A binder for this site on a phospholipase D-like domain-containing protein from Actinomycetes faces a mixed chemical problem. The surface, built from helix, strand and loop, interleaves leucines, alanines and phenylalanines with acidic and other polar side chains. Covering the nonpolar groups releases water favorably, but burying their polar neighbors is costly unless new partners replace that water. All structures and changes in binding described here come from a computational model that evaluates predicted interfaces, and none is measured.

The target sequence is: MRARTIRRGHNRTTDDLRALMQSLFVAELLQPSDELWLISPWISDIAVIDNADLGFSGLQPDWGARDILLSEILGALTVRGCAVYVELRPDDHNTRFVKRLRAAAPSGASLNLRTSEVLHEKGLLADSFILSGSMNVTYSGVQLLDELVRLDTSASAIAEARLAFRARWGIA

The starting design, a 67-residue minibinder, is: DKDKKELREDFADAFFIFLEKALGKKPDEWSFEEIRKFIKENPYKFNEYFPGVSPEELLDALEEEME

Modelled complex:
């Protein structure tokens, strides 16, 4: 498999980034990673999957004809056996996302949520990819910050990111 | 355009991740005919999972890379 590092310029649209995130999360819903990490100082519960025409009912039949929010997707992943790790600041900006995420994950699911007052790392890590850089998941599905975003599917980049994230949480 | 090329490469990577999960095989075990058959038999899934991506353009690019 070819390793590729992709850099996104300041003028890329939010719709392009959302479409990429939709594609990545759809694949995760089909076959969940063993672990998924979402680390960002600020996380809004953005719309990620466009289910307006019921196009994704094969993956999750109880989703209605509407946008599917990040919290709902992460909750569904925990139901499907993914160990989900989320780290963010203890900031009022994050309160609604955290409440919805906890409600979306059933009791006993592997949802691991942590707040850190000093948090500068940002990343979305699964078994098959790492999205890294200064991307903030902000404001109700409309805006990503105009920052450098890097998608990397190489095994070495994924392993390095996993080691760094696990070390951050004190787990081996 | 460089930005459009990079975006197509991002979607190609996302599609490869999806396809590996859907077919249950590693990429070096795929044949182009298997991928073409999957898309033909599941056009609804392709359009649902990768809206805004031309399957014909993606298949053309994949055919060149797999040769």
């Amino acid at each position: 498999m070819r390793a590729r590092t992709i850099r996104r310029g300041h003028n890329r649209t939010t719709d392009d980034l959302r479409a990429l995130m939709q594609s990545l999360f759809v694949a995760e819903l089909l076959q969940p990673s063993d672990e998924l990490w979402l680390i960002s100082p600020w996380i809004s519960d953005i719309a990620v999957i466009d289910n307006a025409d019921l196009g994704f009912s094969g993956l999750q039949p109880d989703w209605g004809a509407r946008d599917i929010l990040l919290s709902e997707i992460l909750g569904a992943l925990t139901v499907r056996g993914c160990a989900v790790y989320v780290e963010l600041r203890p900031d009022d900006h994050n309160t609604r996302f955290v409440k919805r995420l906890r409600a979306a994950a059933p009791s006993g699911a592997s949802l691991n949520l942590r707040t850190s007052e000093v948090l500068h790392e940002k990343g979305l890590l699964a078994d098959s990819f790492i999205l890294s850089g200064s991307m903030n998941v902000t404001y109700s599905g409309v805006q990503l910050l105009d920052e450098l975003v890097r998608l990397d599917t190489s095994a070495s980049a994924i392993a390095e990111a996993r080691l760094a994230f696990r070390a951050r949480w004190g787990i081996a | 355009d460089k930005d459009k090329k990079e975006l197509r490469e991002d979607f190609a990577d996302a599609f490869f991740i999806f396809l590996e999960k859907a077919l249950g095989k590693k990429p070096d075990e795929w044949s182009f005919e298997e991928i073409r058959k999957f898309i033909k038999e599941n056009p609804y899934k392709f359009n649902e999972y990768f809206p805004g991506v031309s399957p014909e353009e993606l298949l053309d690019a994949l055919e060149e890379e797999m040769e």

Each variant is made from, and compared with, the best design so far, called the reference. Substitutions always refer to the binder. The first reference is the starting design, which has no reliably predicted position on the target.

K21→L/E48→Y replaces charged residues in the binder's first and third helices, neither of which has assignable contacts. Relative to the reference, the pair is predicted to disfavor complex formation. The variant also lacks a dependable pose, so no contact explains the difference.

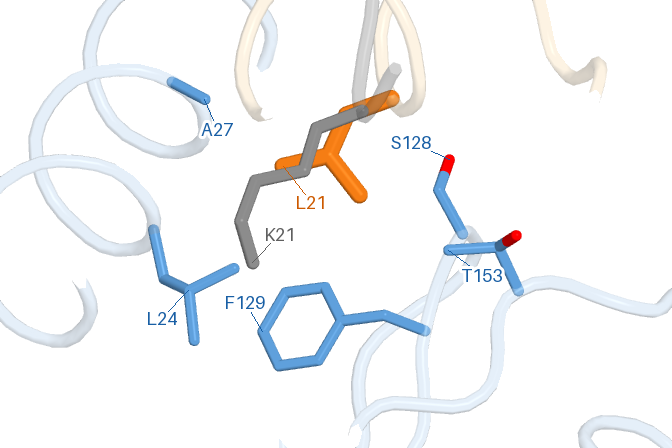
K21→L near target L24, A27 and F129, with the old binder laid onto the new pose; in the close-ups, old side chains are gray, new ones orange and target residues blue. These views use one predicted model apiece and draw its polar contacts as dashes; the description keeps to bonds found in a majority of the models.

E6→N/E48→R removes two acids from the same unplaced design. This variant is predicted to bind more strongly, and it becomes the reference. A defined pose emerges in which R48 forms salt bridges with target D50 and D53, lies against F56, and makes hydrogen bonds involving the backbone with Q22 and D50. Binder N6 has no persistent contact. Reversing the charge beside an acidic loop is a plausible cause, although the two substitutions are not separated.

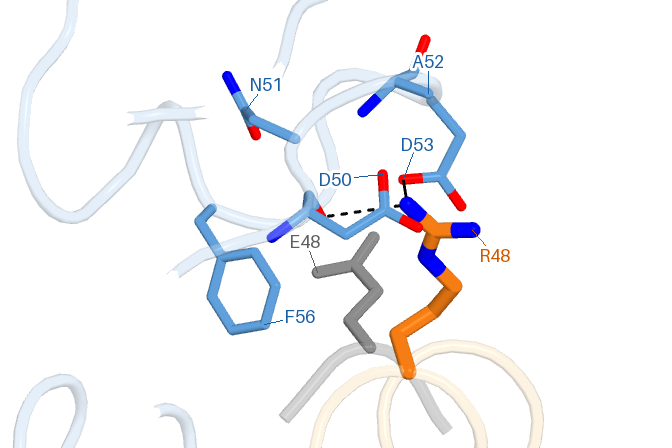
E48→R beside target D50, D53 and F56, with the old binder laid onto the new pose.

D10→G/R48→F removes that arginine together with a first-helix aspartate resting on target L20 and L151. The change seems to do essentially nothing to predicted binding, and the reference stays. In a shifted pose, G10 only grazes the leucines and F48 lies on target Q22 and S23, while binder Y49 and P51 lose target F56 and A19, respectively. The salt bridges thus appear dispensable, perhaps because aromatic packing compensates.

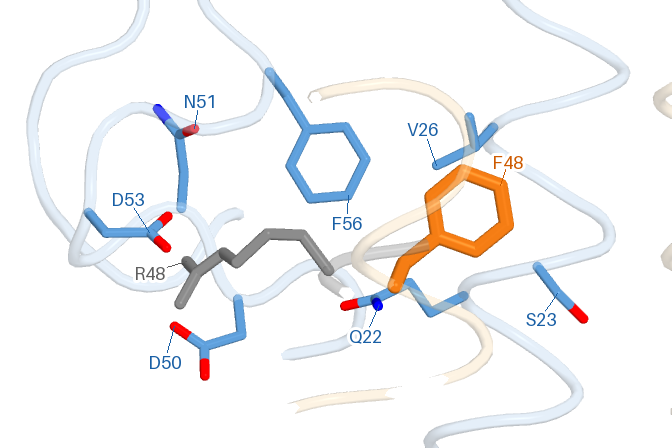
R48→F among target Q22, S23, D50, D53 and F56.

P27→K alters a loop residue with no lasting target contact. With it, the binder is predicted to grip the target better, and the lysine is carried forward. K27 makes no lasting contact either, but the pose moves: R48 gains target G55 while giving up its salt bridge and hydrogen bond to D50, and binder F18 leaves target A27. The benefit is presumably indirect, through loop flexibility or overall charge.

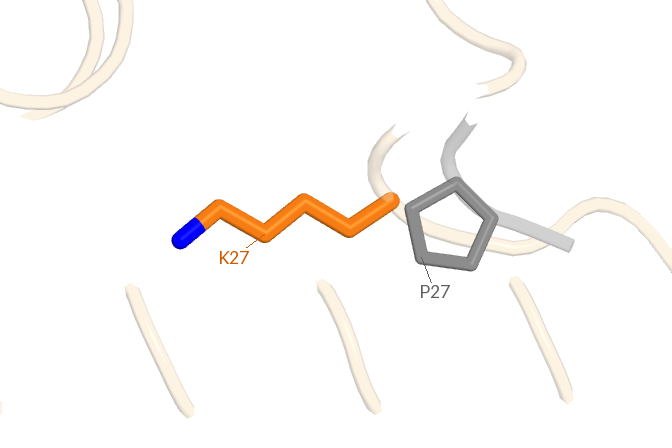
P27→K, with no target residue close enough to be drawn.

F11→I/K21→V changes two first-helix residues. F11 covers target A19 and L20, while K21 lies along target A27, E28 and Q31, pairing with the E28 carboxylate and hydrogen-bonding to the Q31 backbone. The predicted outcome against the reference is a large loss, with no credible pose remaining. Valine cannot supply lysine's polar interactions, and both β-branched replacements suit a helix less well, so either may contribute.

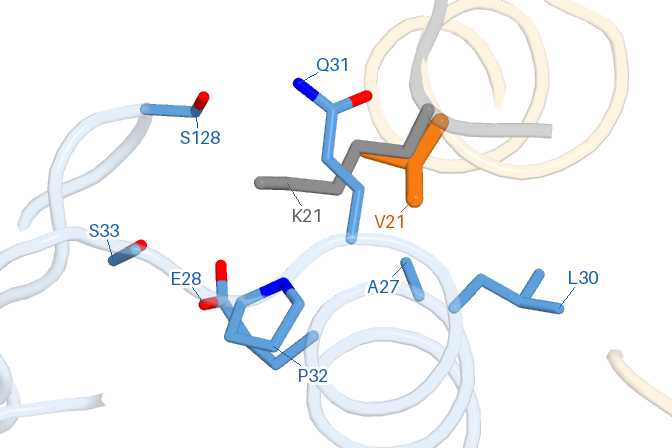
K21→V near target A27, E28 and Q31, with the variant laid onto the earlier design's pose.

K21→N/V53→W replaces the same lysine along with a loop valine that has no regular target partner. This combination is computed to disfavor complex formation strongly, and the binder again cannot be placed with confidence. Asparagine is polar but short and uncharged, so it probably cannot stand in for lysine at target E28. The bulky tryptophan may do separate harm.

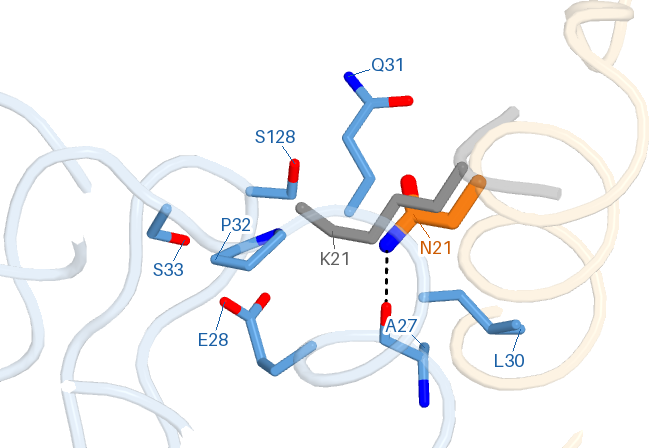
K21→N beside target A27, E28 and Q31.

L7→F/F18→Y enlarges two first-helix residues, of which L7 has no consistent contact and F18 touches target L30. The variant is expected to bind more strongly and takes over as the reference. F7 spreads across target T13, D16, L17 and L20, Y18 keeps L30, and binder F11 adds target D16. The ring at position 7 likely reaches surface that leucine does not, though the tyrosine may share the credit.

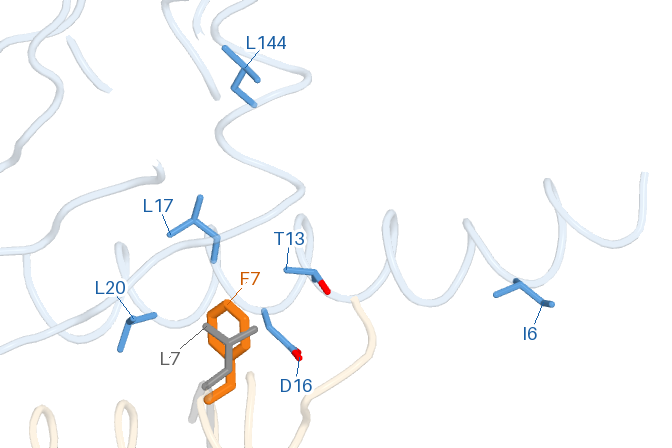
L7→F against target T13, D16, L17 and L20.

K4→N/P51→N replaces a lysine without stable target contacts and a loop proline seated on target A19 and Q22. The change seems to hurt predicted binding badly and is dropped. The pose shifts, leaving N4 just brushing target R12 and D16, and N51 in marginal contact with A19, Q22 and D50. Proline may provide both a compact nonpolar surface and a rigid loop, but its role is not isolated.

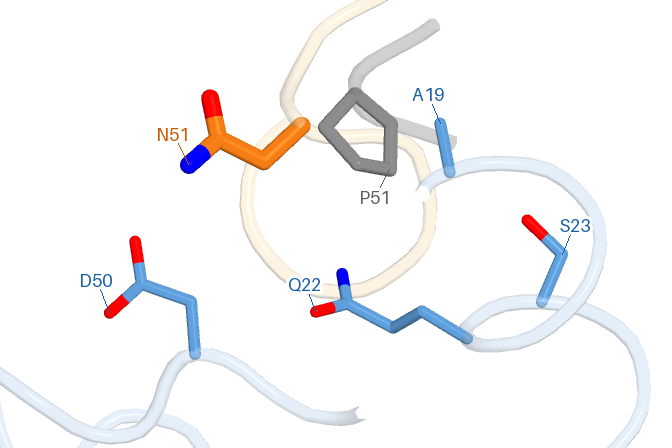
P51→N near target A19, Q22 and D50.

K21→A/F50→W removes the lysine paired with target E28 and enlarges a loop residue lying on target S23. With these substitutions, the binder is expected to grip the target far worse. No trustworthy pose survives. Alanine forfeits the salt bridge and hydrogen bond, and tryptophan may be too large for the space at S23.

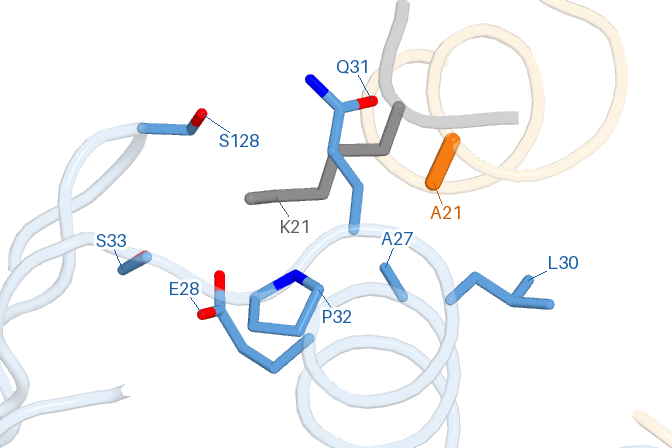
K21→A beside target A27, E28 and Q31.

F7→L/K21→L withdraws the ring from target T13, D16, L17 and L20, and the charge from beside target E28. The computed outcome is a heavy loss relative to the reference, again without a settled pose. Valine, asparagine, alanine and leucine at position 21 have now each accompanied the disappearance of a defined complex. That points to a need for lysine's reach and charge, although a second substitution is present every time.

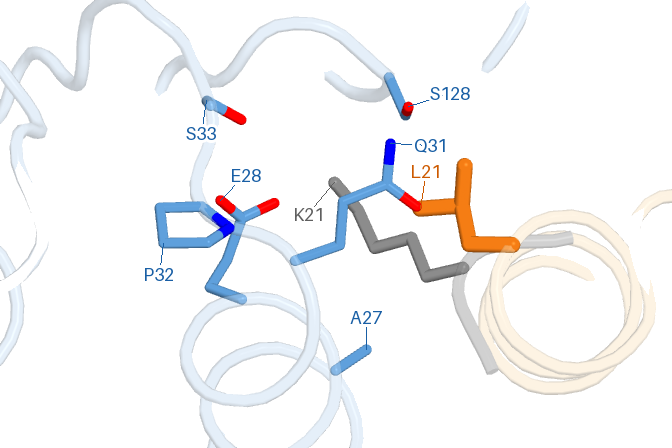
K21→L near target A27, E28 and Q31, with the variant laid onto the earlier design's pose.

D10→N/D13→N neutralizes two first-helix aspartates, the former on target L20 and L151 and the latter on T153. The pair is predicted to disfavor complex formation markedly and is not kept. Yet new contacts appear: N10 hydrogen-bonds to the backbone of target V149 and L151, N13 to that of L151, and binder N6 to that of V149. The pose shifts and F7 loses target L17. These contacts do not readily explain the result, but they show that added hydrogen bonds need not improve a predicted interface.

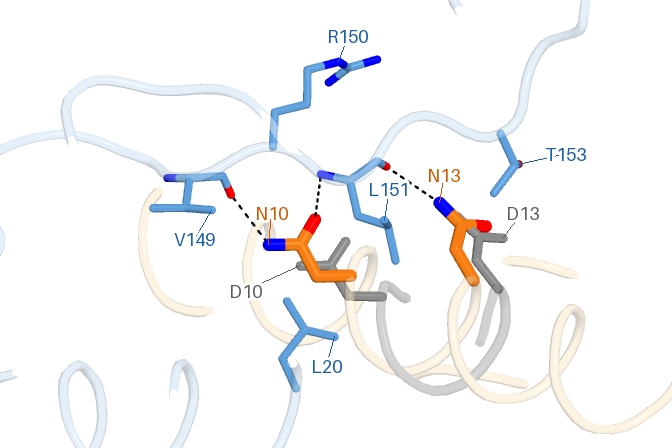
D10→N/D13→N alongside target L20, V149, L151 and T153.

K4→R/F11→W exchanges a lysine lacking steady contacts and enlarges the ring on target D16, A19 and L20. This variant is predicted to bind less strongly, leaving the reference in place. R4 finds no partner, W11 retains only A19 and L20, and binder F7 loses target T13 as the pose moves. The larger indole may displace the helix.

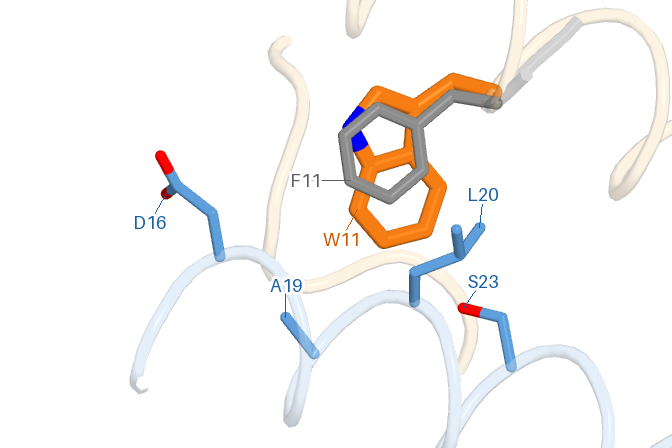
F11→W over target D16, A19 and L20.

F11→M/L19→M replaces the same ring, along with a first-helix leucine that does not regularly touch the target. The change seems to help predicted binding, and both methionines enter the reference. M11 settles on target L20 and S23, while M19 stays out of contact. In the adjusted pose, F7 trades target T13 and L17 for A19, and binder K4 approaches the like-charged target R12. A flexible, unbranched chain may fit position 11 better than isoleucine or the aromatic rings, though an indirect effect of M19 remains possible.

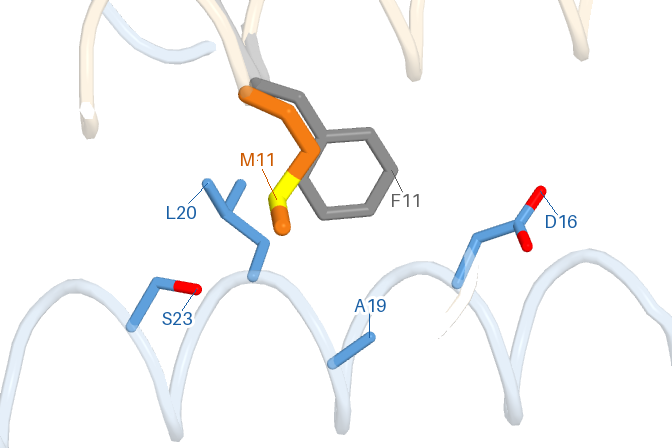
F11→M near target A19, L20 and S23.

Y18→A/F50→L removes the aromatic groups on target L30 and S23, respectively. So altered, the binder is modelled to grip the target much worse, and the reference stands. A18 scarcely reaches target A27, and L50 scarcely reaches S23. Binder F7, M11 and Y49 also lose contacts, which new packing by I17 on target T153 and Y49 on L30 apparently fails to offset. The smaller side chains probably leave the interface underfilled.

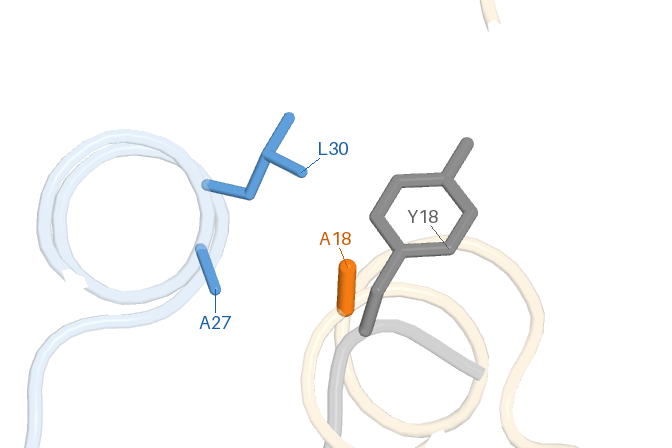
Y18→A near target A27 and L30.

F7→L/Y18→I substitutes aliphatic chains for the rings on target D16 and A19 and on target L30. The predicted result is a large loss against the reference. L7 touches T13 and D16, and I18 lies on S23 instead of L30. Binder D10 gains a hydrogen bond to the target L151 backbone, but M11 loses target S23, I17 loses S128, and R48 loses its hydrogen bond to Q22. Hydrophobicity without the rings' size and shape appears insufficient.

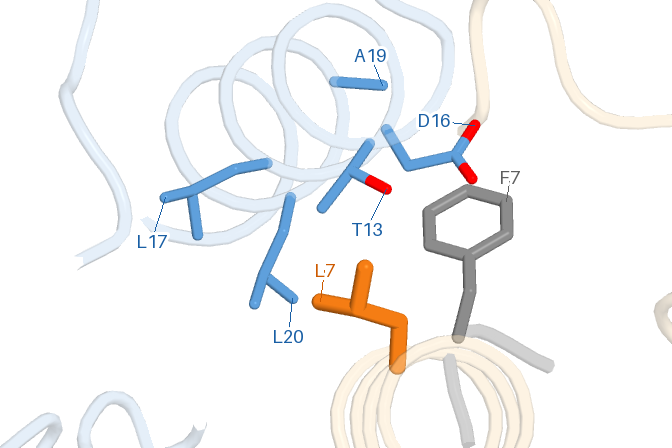
F7→L beside target T13, D16 and A19.

F7→A trims the ring on target D16 and A19 to a methyl group. This substitution alone is computed to disfavor complex formation severely, and it is rejected. A7 has no sustained contact, and binder M11 loses target S23. Here the effect can be assigned to position 7, where phenylalanine likely both buries surface and steadies the neighboring turn of helix.

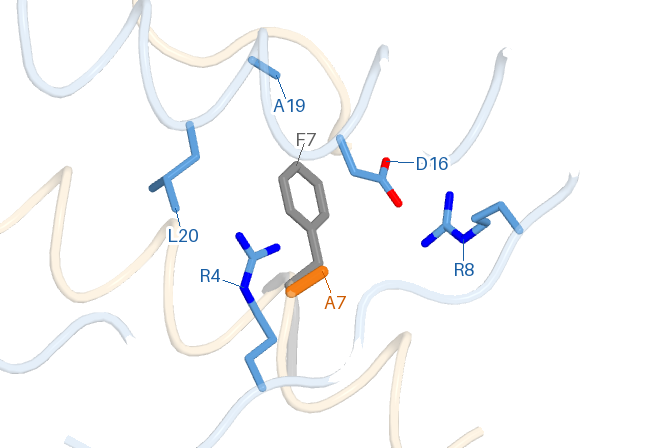
F7→A near target D16, A19 and L20.

The best design overall is the F11→M/L19→M variant, which also carries E6→N, L7→F, F18→Y, P27→K and E48→R. It has a confidently modelled interface and is predicted to bind far better than the starting design.

Its sequence is: DKDKKNFREDMADAFFIYMEKALGKKKDEWSFEEIRKFIKENPYKFNRYFPGVSPEELLDALEEEME

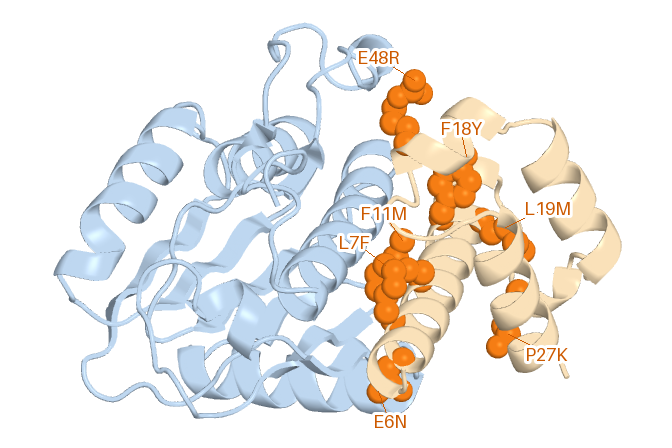
The whole final complex, with the target pale blue, the binder pale orange and the side chains that differ from the start as orange spheres.

The predictions favor a binder whose first helix runs along the target with phenylalanine at position 7 on D16 and A19, methionine at 11 on L20 and S23, and an aromatic residue at 18 on L30. Lysine is preferred at 21, where it meets target E28 and the Q31 backbone. Binder D10, D13 and I17 extend this face onto target L151, T153, S128 and F129, while K4 pairs with target D16 despite the nearby R12. A second patch, binder R48, Y49, F50 and P51, covers target A19, Q22, S23, V26, G55 and F56. It appears to depend on packing and backbone hydrogen bonds, since R48 ends without its salt bridges. Lysine is favored over proline at 27, outside the interface.

The clearest thing to avoid is removing the ring at position 7. On the weaker evidence of paired substitutions, the predictions also argue against uncharged residues at 21, isoleucine or tryptophan at 11, aliphatic residues at 18, neutralizing both D10 and D13, and replacing F50 or P51.